# Designing a nanobody against a Kutzneria monooxygenase

Target, antibiotic biosynthesis monooxygenase from Kutzneria: MIVVVAEILIHTGRQELFVAACRRNFEYVLKVPGCRSLRLVRGITDPACFRIVAEWENLESLTEGFFRSEEFARWREDVSDYYVDLPVVEWTVCVE

Starting nanobody, numbered sequentially along the chain: QVQLVETGGGLVQPGGSLRLSCAASGFNFSSALMGWARQVPGKGLEWVSYILLGEFTVYQDSVKGRFTISRDNAKSTVYLQMNSLKPEDTAVYYCATATLNFFVGLTFTSWGQGTQVTVSS

Backbone model:
Amino acid sequence: MIVVVAEILIHTGRQELFVAACRRNFEYVLKVPGCRSLRLVRGITDPACFRIVAEWENLESLTEGFFRSEEFARWREDVSDYYVDLPVVEWTVCVE
Amino acid sequence: QVQLVETGGGLVQPGGSLRLSCAASGFNFSSALMGWARQVPGKGLEWVSYILLGEFTVYQDSVKGRFTISRDNAKSTVYLQMNSLKPEDTAVYYCATATLNFFVGLTFTSWGQGTQVTVSS
Repeated sequence: MIVVVAEILIHTGRQELFVAACRRNFEYVLKVPGCRSLRLVRGITDPACFRIVAEWENLESLTEGFFRSEEFARWREDVSDYYVDLPVVEWTVCVE
Repeated sequence: QVQLVETGGGLVQPGGSLRLSCAASGFNFSSALMGWARQVPGKGLEWVSYILLGEFTVYQDSVKGRFTISRDNAKSTVYLQMNSLKPEDTAVYYCATATLNFFVGLTFTSWGQGTQVTVSS
């Protein structure tokens, strides 16, 4: 299980639009083979800071599946303009 | 500076085996996504295999079951064990680093000078 954690800063005034764009895209990305979960979380102490937490079955599903998919292209088109700066992304594995 | 040095190429008959090595320096090897690509005569550059964290591996369909990628973090070295070699595997093999980028996906970023693998009877 690969867990991707993307930390994303969104300007005040764009945060609700960003949340709506994420909700629309989560329906499609969740259907990509190997996507096990998607969650958008928002900072309590810094509400401009959001995190997307995604679970992928394996590296191939992420790299050869999702990154090559129309769903990834749509995600970039719909949400990347809201970012203050490039997301800080961590690529992690589940530890049981 | 990132440096990648491939070794282990050579001439081998069809059905034979070779083990490629890539010595890496100039970056945090243990956390890097490492891979192999090959320049096939007349066909351009194609990716072959890559590995993250020593356990998450991906292979091009044409090499699945025949090639095995591995890494030794203590030696900062990535390997490609190539078994059941075919004439179609003849190529210059390059070691590469890659990054996962939220905007563009997987990008191979730094390359070695390559090592020739020739499979002929």

All structures and binding outcomes here are computed predictions, not measurements.

## CDR2 and the aromatic contacts

Would Y50I/F103W make the binder better?

Result: Probably not; it looks worse. In the parent sequence, binder Y50 lies against target L59, T63 and E64 and hydrogen-bonds to the last two, while binder F103 touches target S80, Y83, L86 and P87. Isoleucine has no hydroxyl, and tryptophan needs more room. Either could matter, but the mutant has no reliable pose to examine.

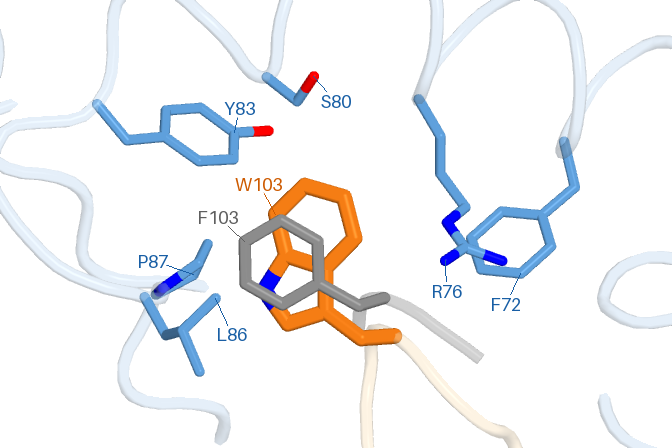
F103W near target R76, S80, Y83, L86 and P87, with the old side chain gray, the new one orange and target residues blue. Dashes in these pictures mark polar contacts in a single prediction; only those that persist from model to model count as bonds in the text.

Does Y50S/L52R make this binder stickier to the target?

Result: No, it is predicted to be less sticky, and its placement is uncertain. Serine keeps a hydroxyl but probably cannot reach target T63 and E64 as tyrosine does. Arginine also brings a charge to where binder L52 meets the nonpolar target L59.

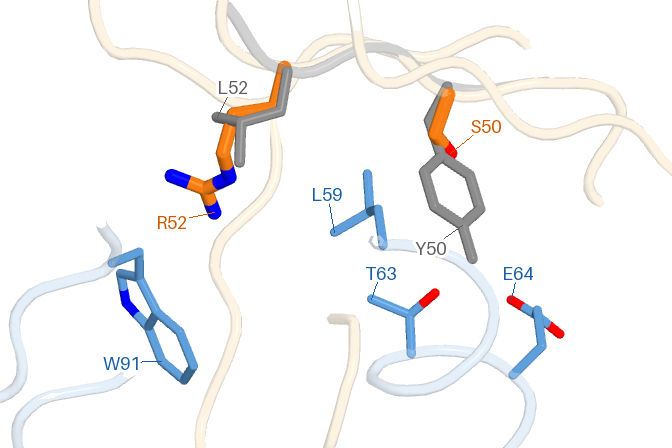
Y50S/L52R, laid onto the earlier pose, with target L59, T63, E64 and W91.

Is the Y50T/L53F mutant worse at binding the target than the parent sequence?

Result: Yes, it is predicted to be worse, with no dependable pose. Phenylalanine enlarges the side chain that touches target V93, and threonine shortens binder position 50. All three Y50 replacements lose ground, suggesting that the ring and its reach matter, though each comes with a second mutation.

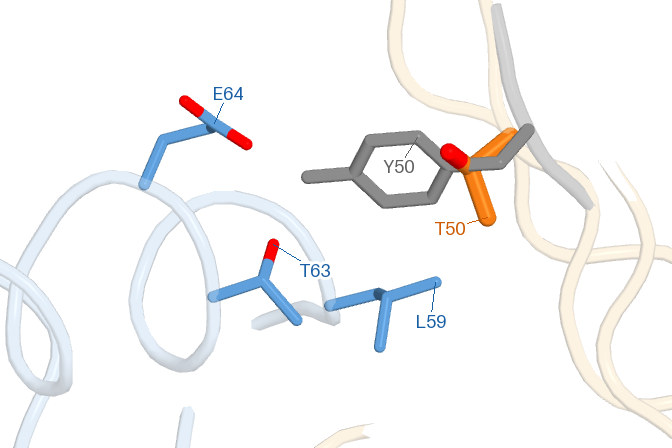
Y50T, laid onto the earlier pose, with target L59, T63 and E64.

Is the L52V/L53K mutant a weaker or stronger partner for the target?

Result: Weaker, the prediction suggests. The two binder leucines rest on target L59 and V93, respectively. Valine has less reach, and lysine puts a positive charge beside a nonpolar surface, but without a settled pose neither explanation can be checked. The starting design remains the parent sequence.

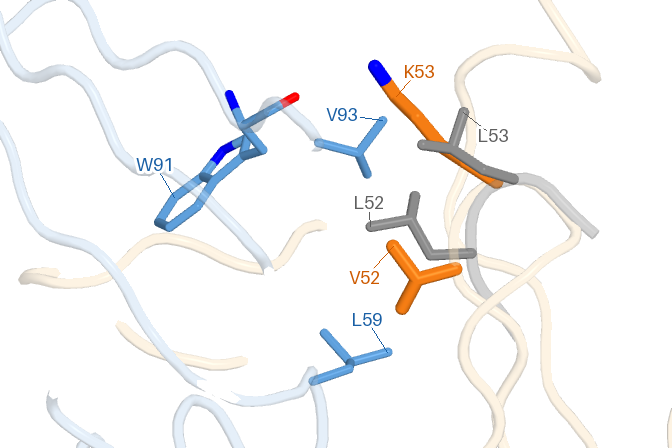
L52V/L53K, laid onto the earlier pose, with target L59, W91 and V93.

## CDR3 and its neighboring loops

Pick the right word for the predicted binding of A32S/A98G: stronger or weaker?

Result: Stronger, by a wide margin, and this becomes the parent sequence. Neither binder position, 32 in CDR1 or 98 in CDR3, touches the target steadily before or after. Yet binder N101 gains a hydrogen bond to the backbone of target P87 and a contact with V89. Binder F102 leaves target A6, Y83 and P87 and reaches V4, while binder F103 now covers those three residues. Glycine's flexibility may let CDR3 reseat itself, although serine could contribute too.

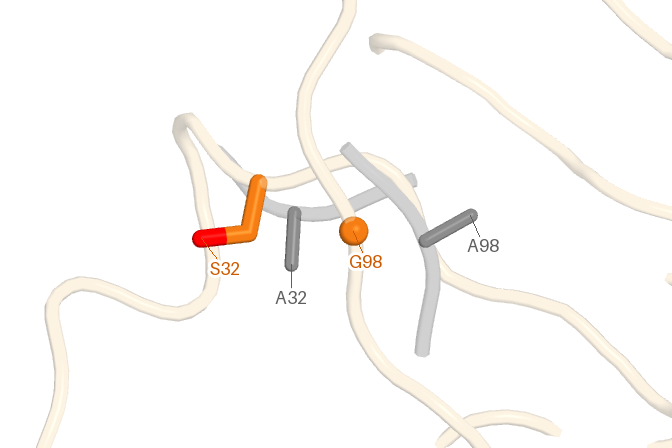
A32S/A98G, with no target residue close enough to be drawn.

Rate G105K as positive, negative, or null for affinity.

Result: Most likely strongly negative. Binder G105, in CDR3, only grazes target F67 and F72, and the mutant cannot be placed reliably. A long, charged side chain may not fit beside those rings, or the loop may need a backbone shape that glycine adopts most easily.

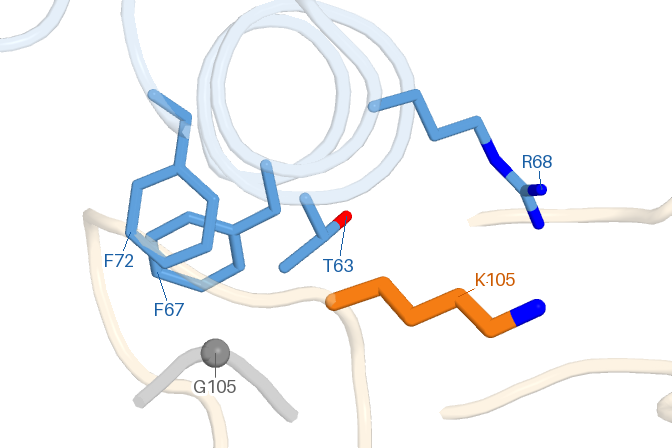
G105K, laid onto the earlier pose, with target T63, F67, R68 and F72.

Would F56M/L100Y make the binder better?

Result: Probably not; it looks far worse, and no clear pose emerges. Binder F56, in CDR2, covers target I2, L59 and V93. Binder L100 sits against target F67 and W91, with a backbone hydrogen bond to W91. Methionine stays nonpolar, whereas tyrosine's larger, rigid ring may disturb the fit at position 100. Their effects cannot be separated here.

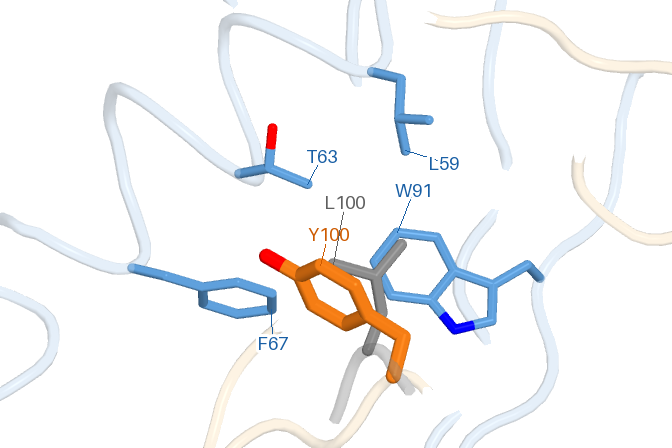
L100Y with target L59, T63, F67 and W91.

Does V58K/F102L make this binder stickier to the target?

Result: No, it is predicted to be much less sticky. Binder V58 touches target L59, E60 and E64, and lysine forms salt bridges with both glutamates. However, binder Y50 loses its hold on target L59 and T63. Binder F102 nestles among target V4, W56, L62, F66, W75 and V89, whereas leucine meets only V4 and F67, keeping the backbone hydrogen bond to W75. The salt bridges apparently cannot repay the lost packing.

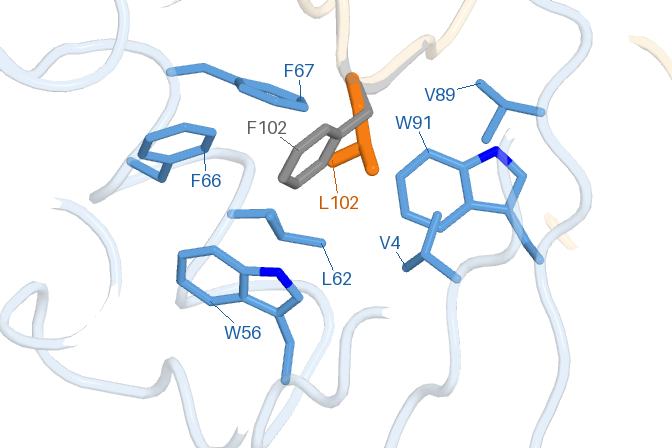
F102L with target V4, W56, L62, F66, F67, V89 and W91.

Is the F103R mutant worse at binding the target than the parent sequence?

Result: Yes, far worse in the prediction, with no trustworthy pose. Binder F103 occupies a largely nonpolar pocket lined by target A6, I8, W75, V79, Y83, P87 and V89. Burying arginine's charge there would be costly, which probably explains why this single mutation does so much damage.

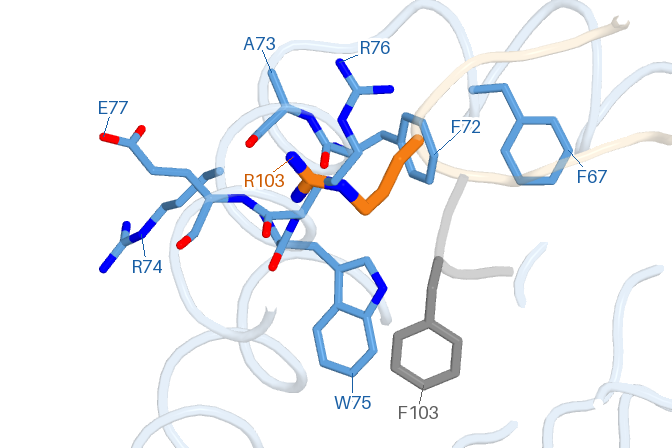
F103R, laid onto the earlier pose, with target F67, F72, W75, R76 and E77.

Is the F56I/N101G mutant a weaker or stronger partner for the target?

Result: Much weaker, it appears from the prediction, and its position is unresolved. Isoleucine remains nonpolar where binder F56 meets target I2, L59 and V93. Glycine removes the binder N101 side chain, which touches target V89 and hydrogen-bonds to the backbone of P87. Losing that anchor is a plausible cause, though it is not tested alone.

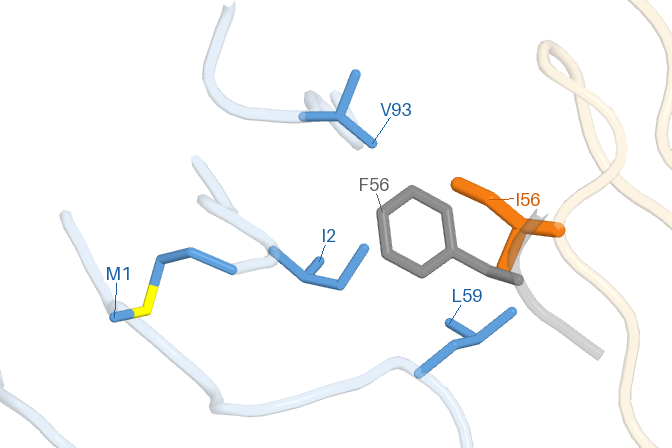
F56I with target M1, I2, L59 and V93.

## The CDR2 edge and the end of CDR3

Pick the right word for the predicted binding of G54E/F56N: stronger or weaker?

Result: Stronger, so both mutations join the parent sequence. Binder position 54 makes no lasting target contact as either glycine or glutamate. N56 keeps target I2 and L59 but lets go of V93, and binder V104 loses a backbone hydrogen bond to target R76. The contacts do not explain the gain, but they show that position 56 can do without an aromatic ring.

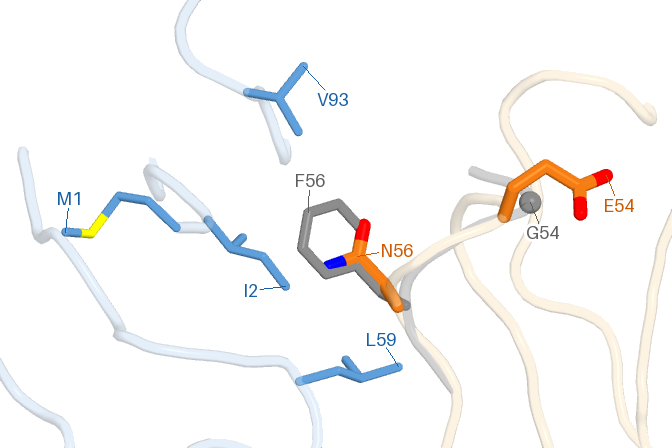
G54E/F56N with target M1, I2, L59 and V93.

Rate G105I/L106I as positive, negative, or null for affinity.

Result: Most likely strongly negative. Both original binder residues only brush the target near F67. I105 now presses on target T63 and F67, I106 makes no steady contact, and the pose shifts. Binder F103 gains target R76, but binder Y50, N56 and L100 lose target T63, I2 and F67, respectively. Added bulk at 105 may displace established contacts.

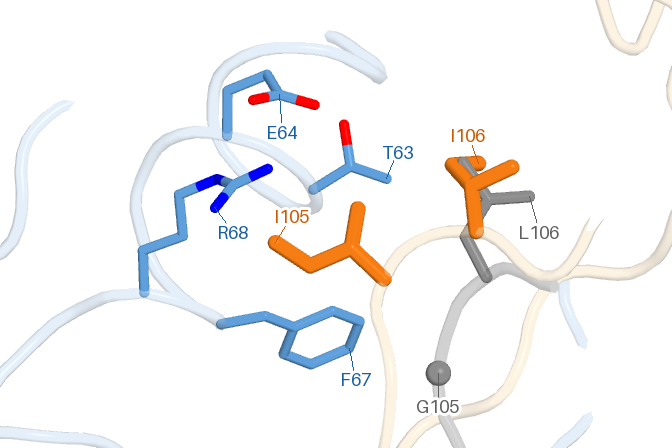
G105I/L106I with target T63, E64, F67 and R68, the old binder laid onto the new pose.

Would N56L/L106N make the binder better?

Result: Probably not; it looks unchanged, and the parent sequence stays. Binder L56 regains target V93. Binder N106 turns a glancing touch into packing on target T63 and F67 and adds a hydrogen bond to R68. Meanwhile, binder V58 loses target E64 and binder V104 loses target L86, so gains and losses may cancel.

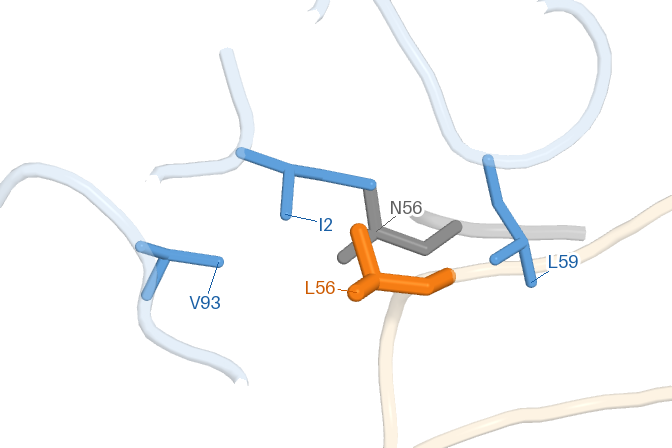
N56L with target I2, L59 and V93.

Does L53N make this binder stickier to the target?

Result: Yes, it is predicted to be stickier, and it becomes the parent sequence. Binder L53 touches target V93, whereas asparagine has no steady target contact. Binder L52 also loses target L59. Contacts alone do not account for the improvement; a small polar residue may simply suit this edge of CDR2.

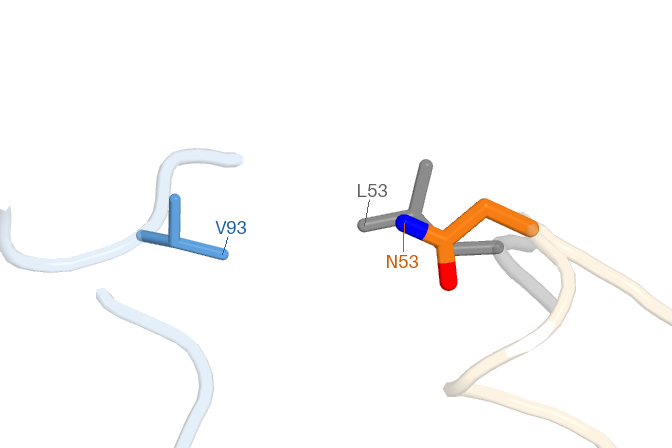
L53N with target V93.

## The center of CDR3 and its flanks

Is the L100M mutant worse at binding the target than the parent sequence?

Result: Yes, it is predicted to be far worse. Methionine keeps target F67 and W91 and adds L59, but the backbone hydrogen bond to W91 disappears. Binder N101 loses target L86 and V89 and its bond to the P87 backbone. Extra contacts from binder F102 to target A6, and from binder F103 to target S80 and L86, do not compensate. Leucine's shape probably holds this stretch of backbone in register.

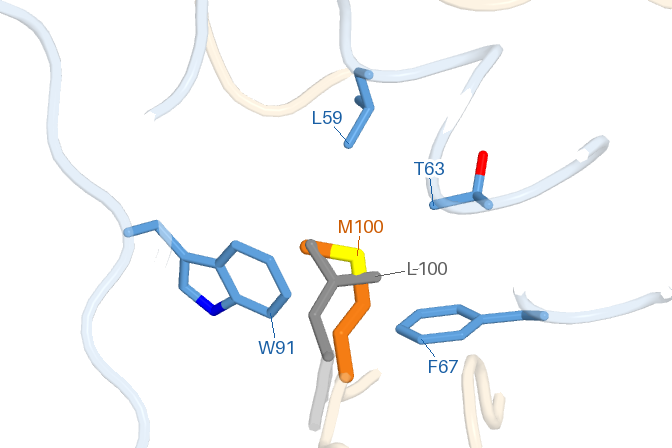
L100M with target L59, T63, F67 and W91.

Is the L52D/G105L mutant a weaker or stronger partner for the target?

Result: Much weaker, by prediction, with no convincing pose. Binder L52 now rests on target W91, where aspartate would put a charge against an aromatic ring. Leucine adds bulk at binder position 105, beside target F67 and F72. Either could hurt, and the outcome matches the other G105 replacements.

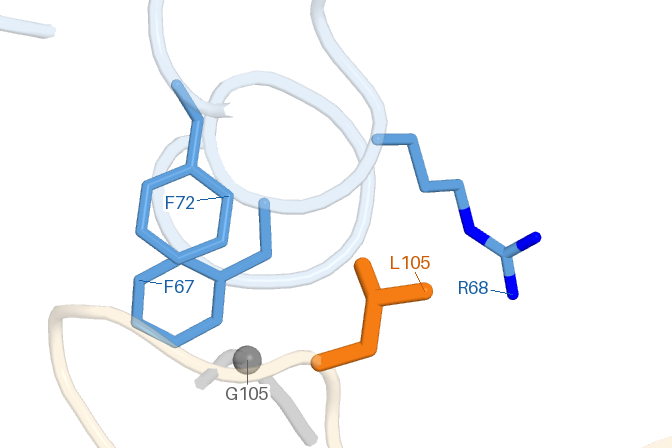
G105L with target F67, R68 and F72.

Pick the right word for the predicted binding of L100W/F102Y: stronger or weaker?

Result: Weaker, by a large margin. Binder W100 still touches target F67 and W91 but lacks the backbone hydrogen bond. Y102 leaves phenylalanine's pocket for target F72, R76, Y83 and P87, hydrogen-bonding to Y83. The pose shifts, and binder N101 loses the same contacts as in L100M. The bulk at 100, a hydroxyl ill suited to the nonpolar pocket, or both may be responsible.

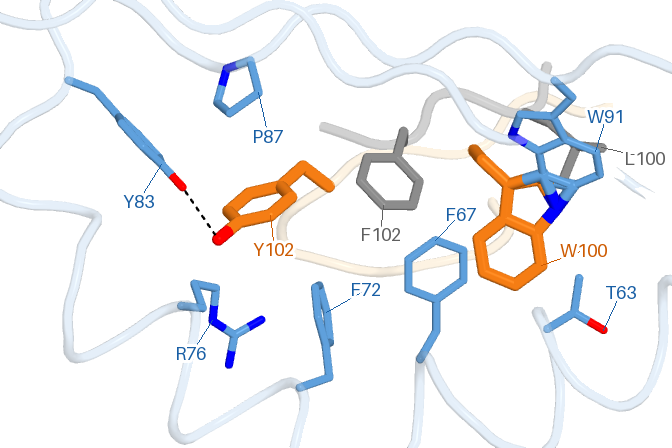
L100W/F102Y with target F67, F72, R76, Y83, P87 and W91, the old binder laid onto the new pose.

Rate N56D/F102W as positive, negative, or null for affinity.

Result: Negative, most likely. Binder D56 keeps target I2 and L59 but brings a charge to them. W102 stays in the pocket with its backbone bond to target W75, trading L62 and V89 for V29, L38 and A54. Binder L52 regains target L59, while binder N101 loses target L86. Tryptophan can evidently be accommodated, and the contacts do not show which mutation causes the decline.

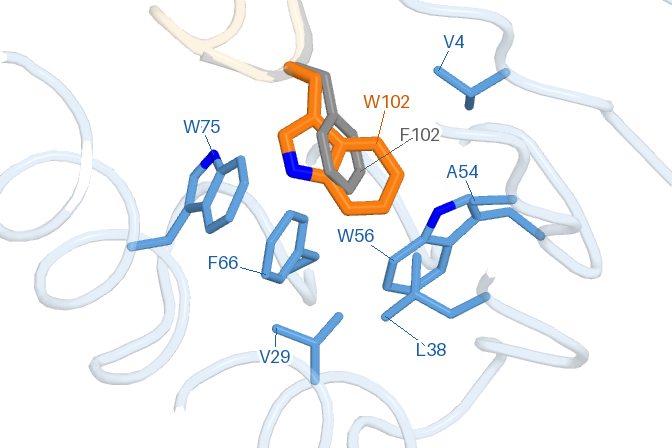
F102W with target V4, V29, L38, A54, W56, F66 and W75.

## What this target wants from a binder

The best design carries A32S/L53N/G54E/F56N/A98G. It is predicted to bind far better than the starting nanobody, with a confidently modelled interface.

Final sequence: QVQLVETGGGLVQPGGSLRLSCAASGFNFSSSLMGWARQVPGKGLEWVSYILNEENTVYQDSVKGRFTISRDNAKSTVYLQMNSLKPEDTAVYYCATGTLNFFVGLTFTSWGQGTQVTVSS

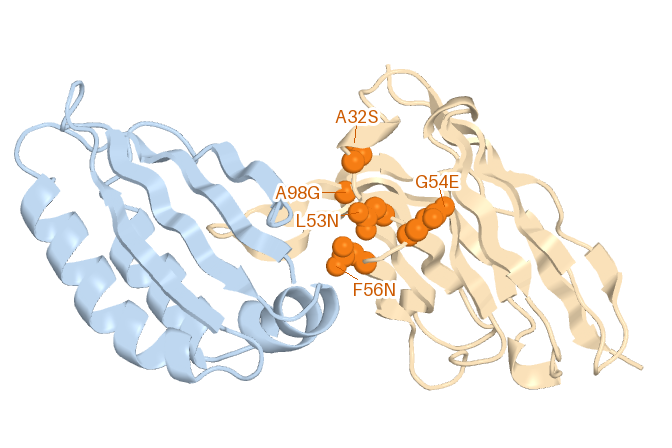
The final complex, with the target pale blue, the binder pale orange and side chains that differ from the start as orange spheres.

The predictions favor an interface carried by binder residues 100 to 103. Leucine suits position 100, against target F67 and W91, with its backbone bonded to W91. Asparagine at 101 anchors the loop to the target P87 backbone. Phenylalanine suits both 102, among target V4, W56, L62, F66 and W75, and 103, among target A6, I8, V79 and Y83. Glycine is favored at 105, and the S32/G98 pair appears to help the loop settle.

In CDR2, the predictions favor keeping binder Y50 bonded to target T63 and E64, L52 against target W91, and V58 against target L59, with the framework's K64 pairing with target E60. Binder positions 53, 54 and 56 accept polar residues.

They disfavor charge in the nonpolar pockets, bulk at binder position 105, and even mild changes at 100. New salt bridges or extra packing do not appear worthwhile when they come at the expense of the central contacts.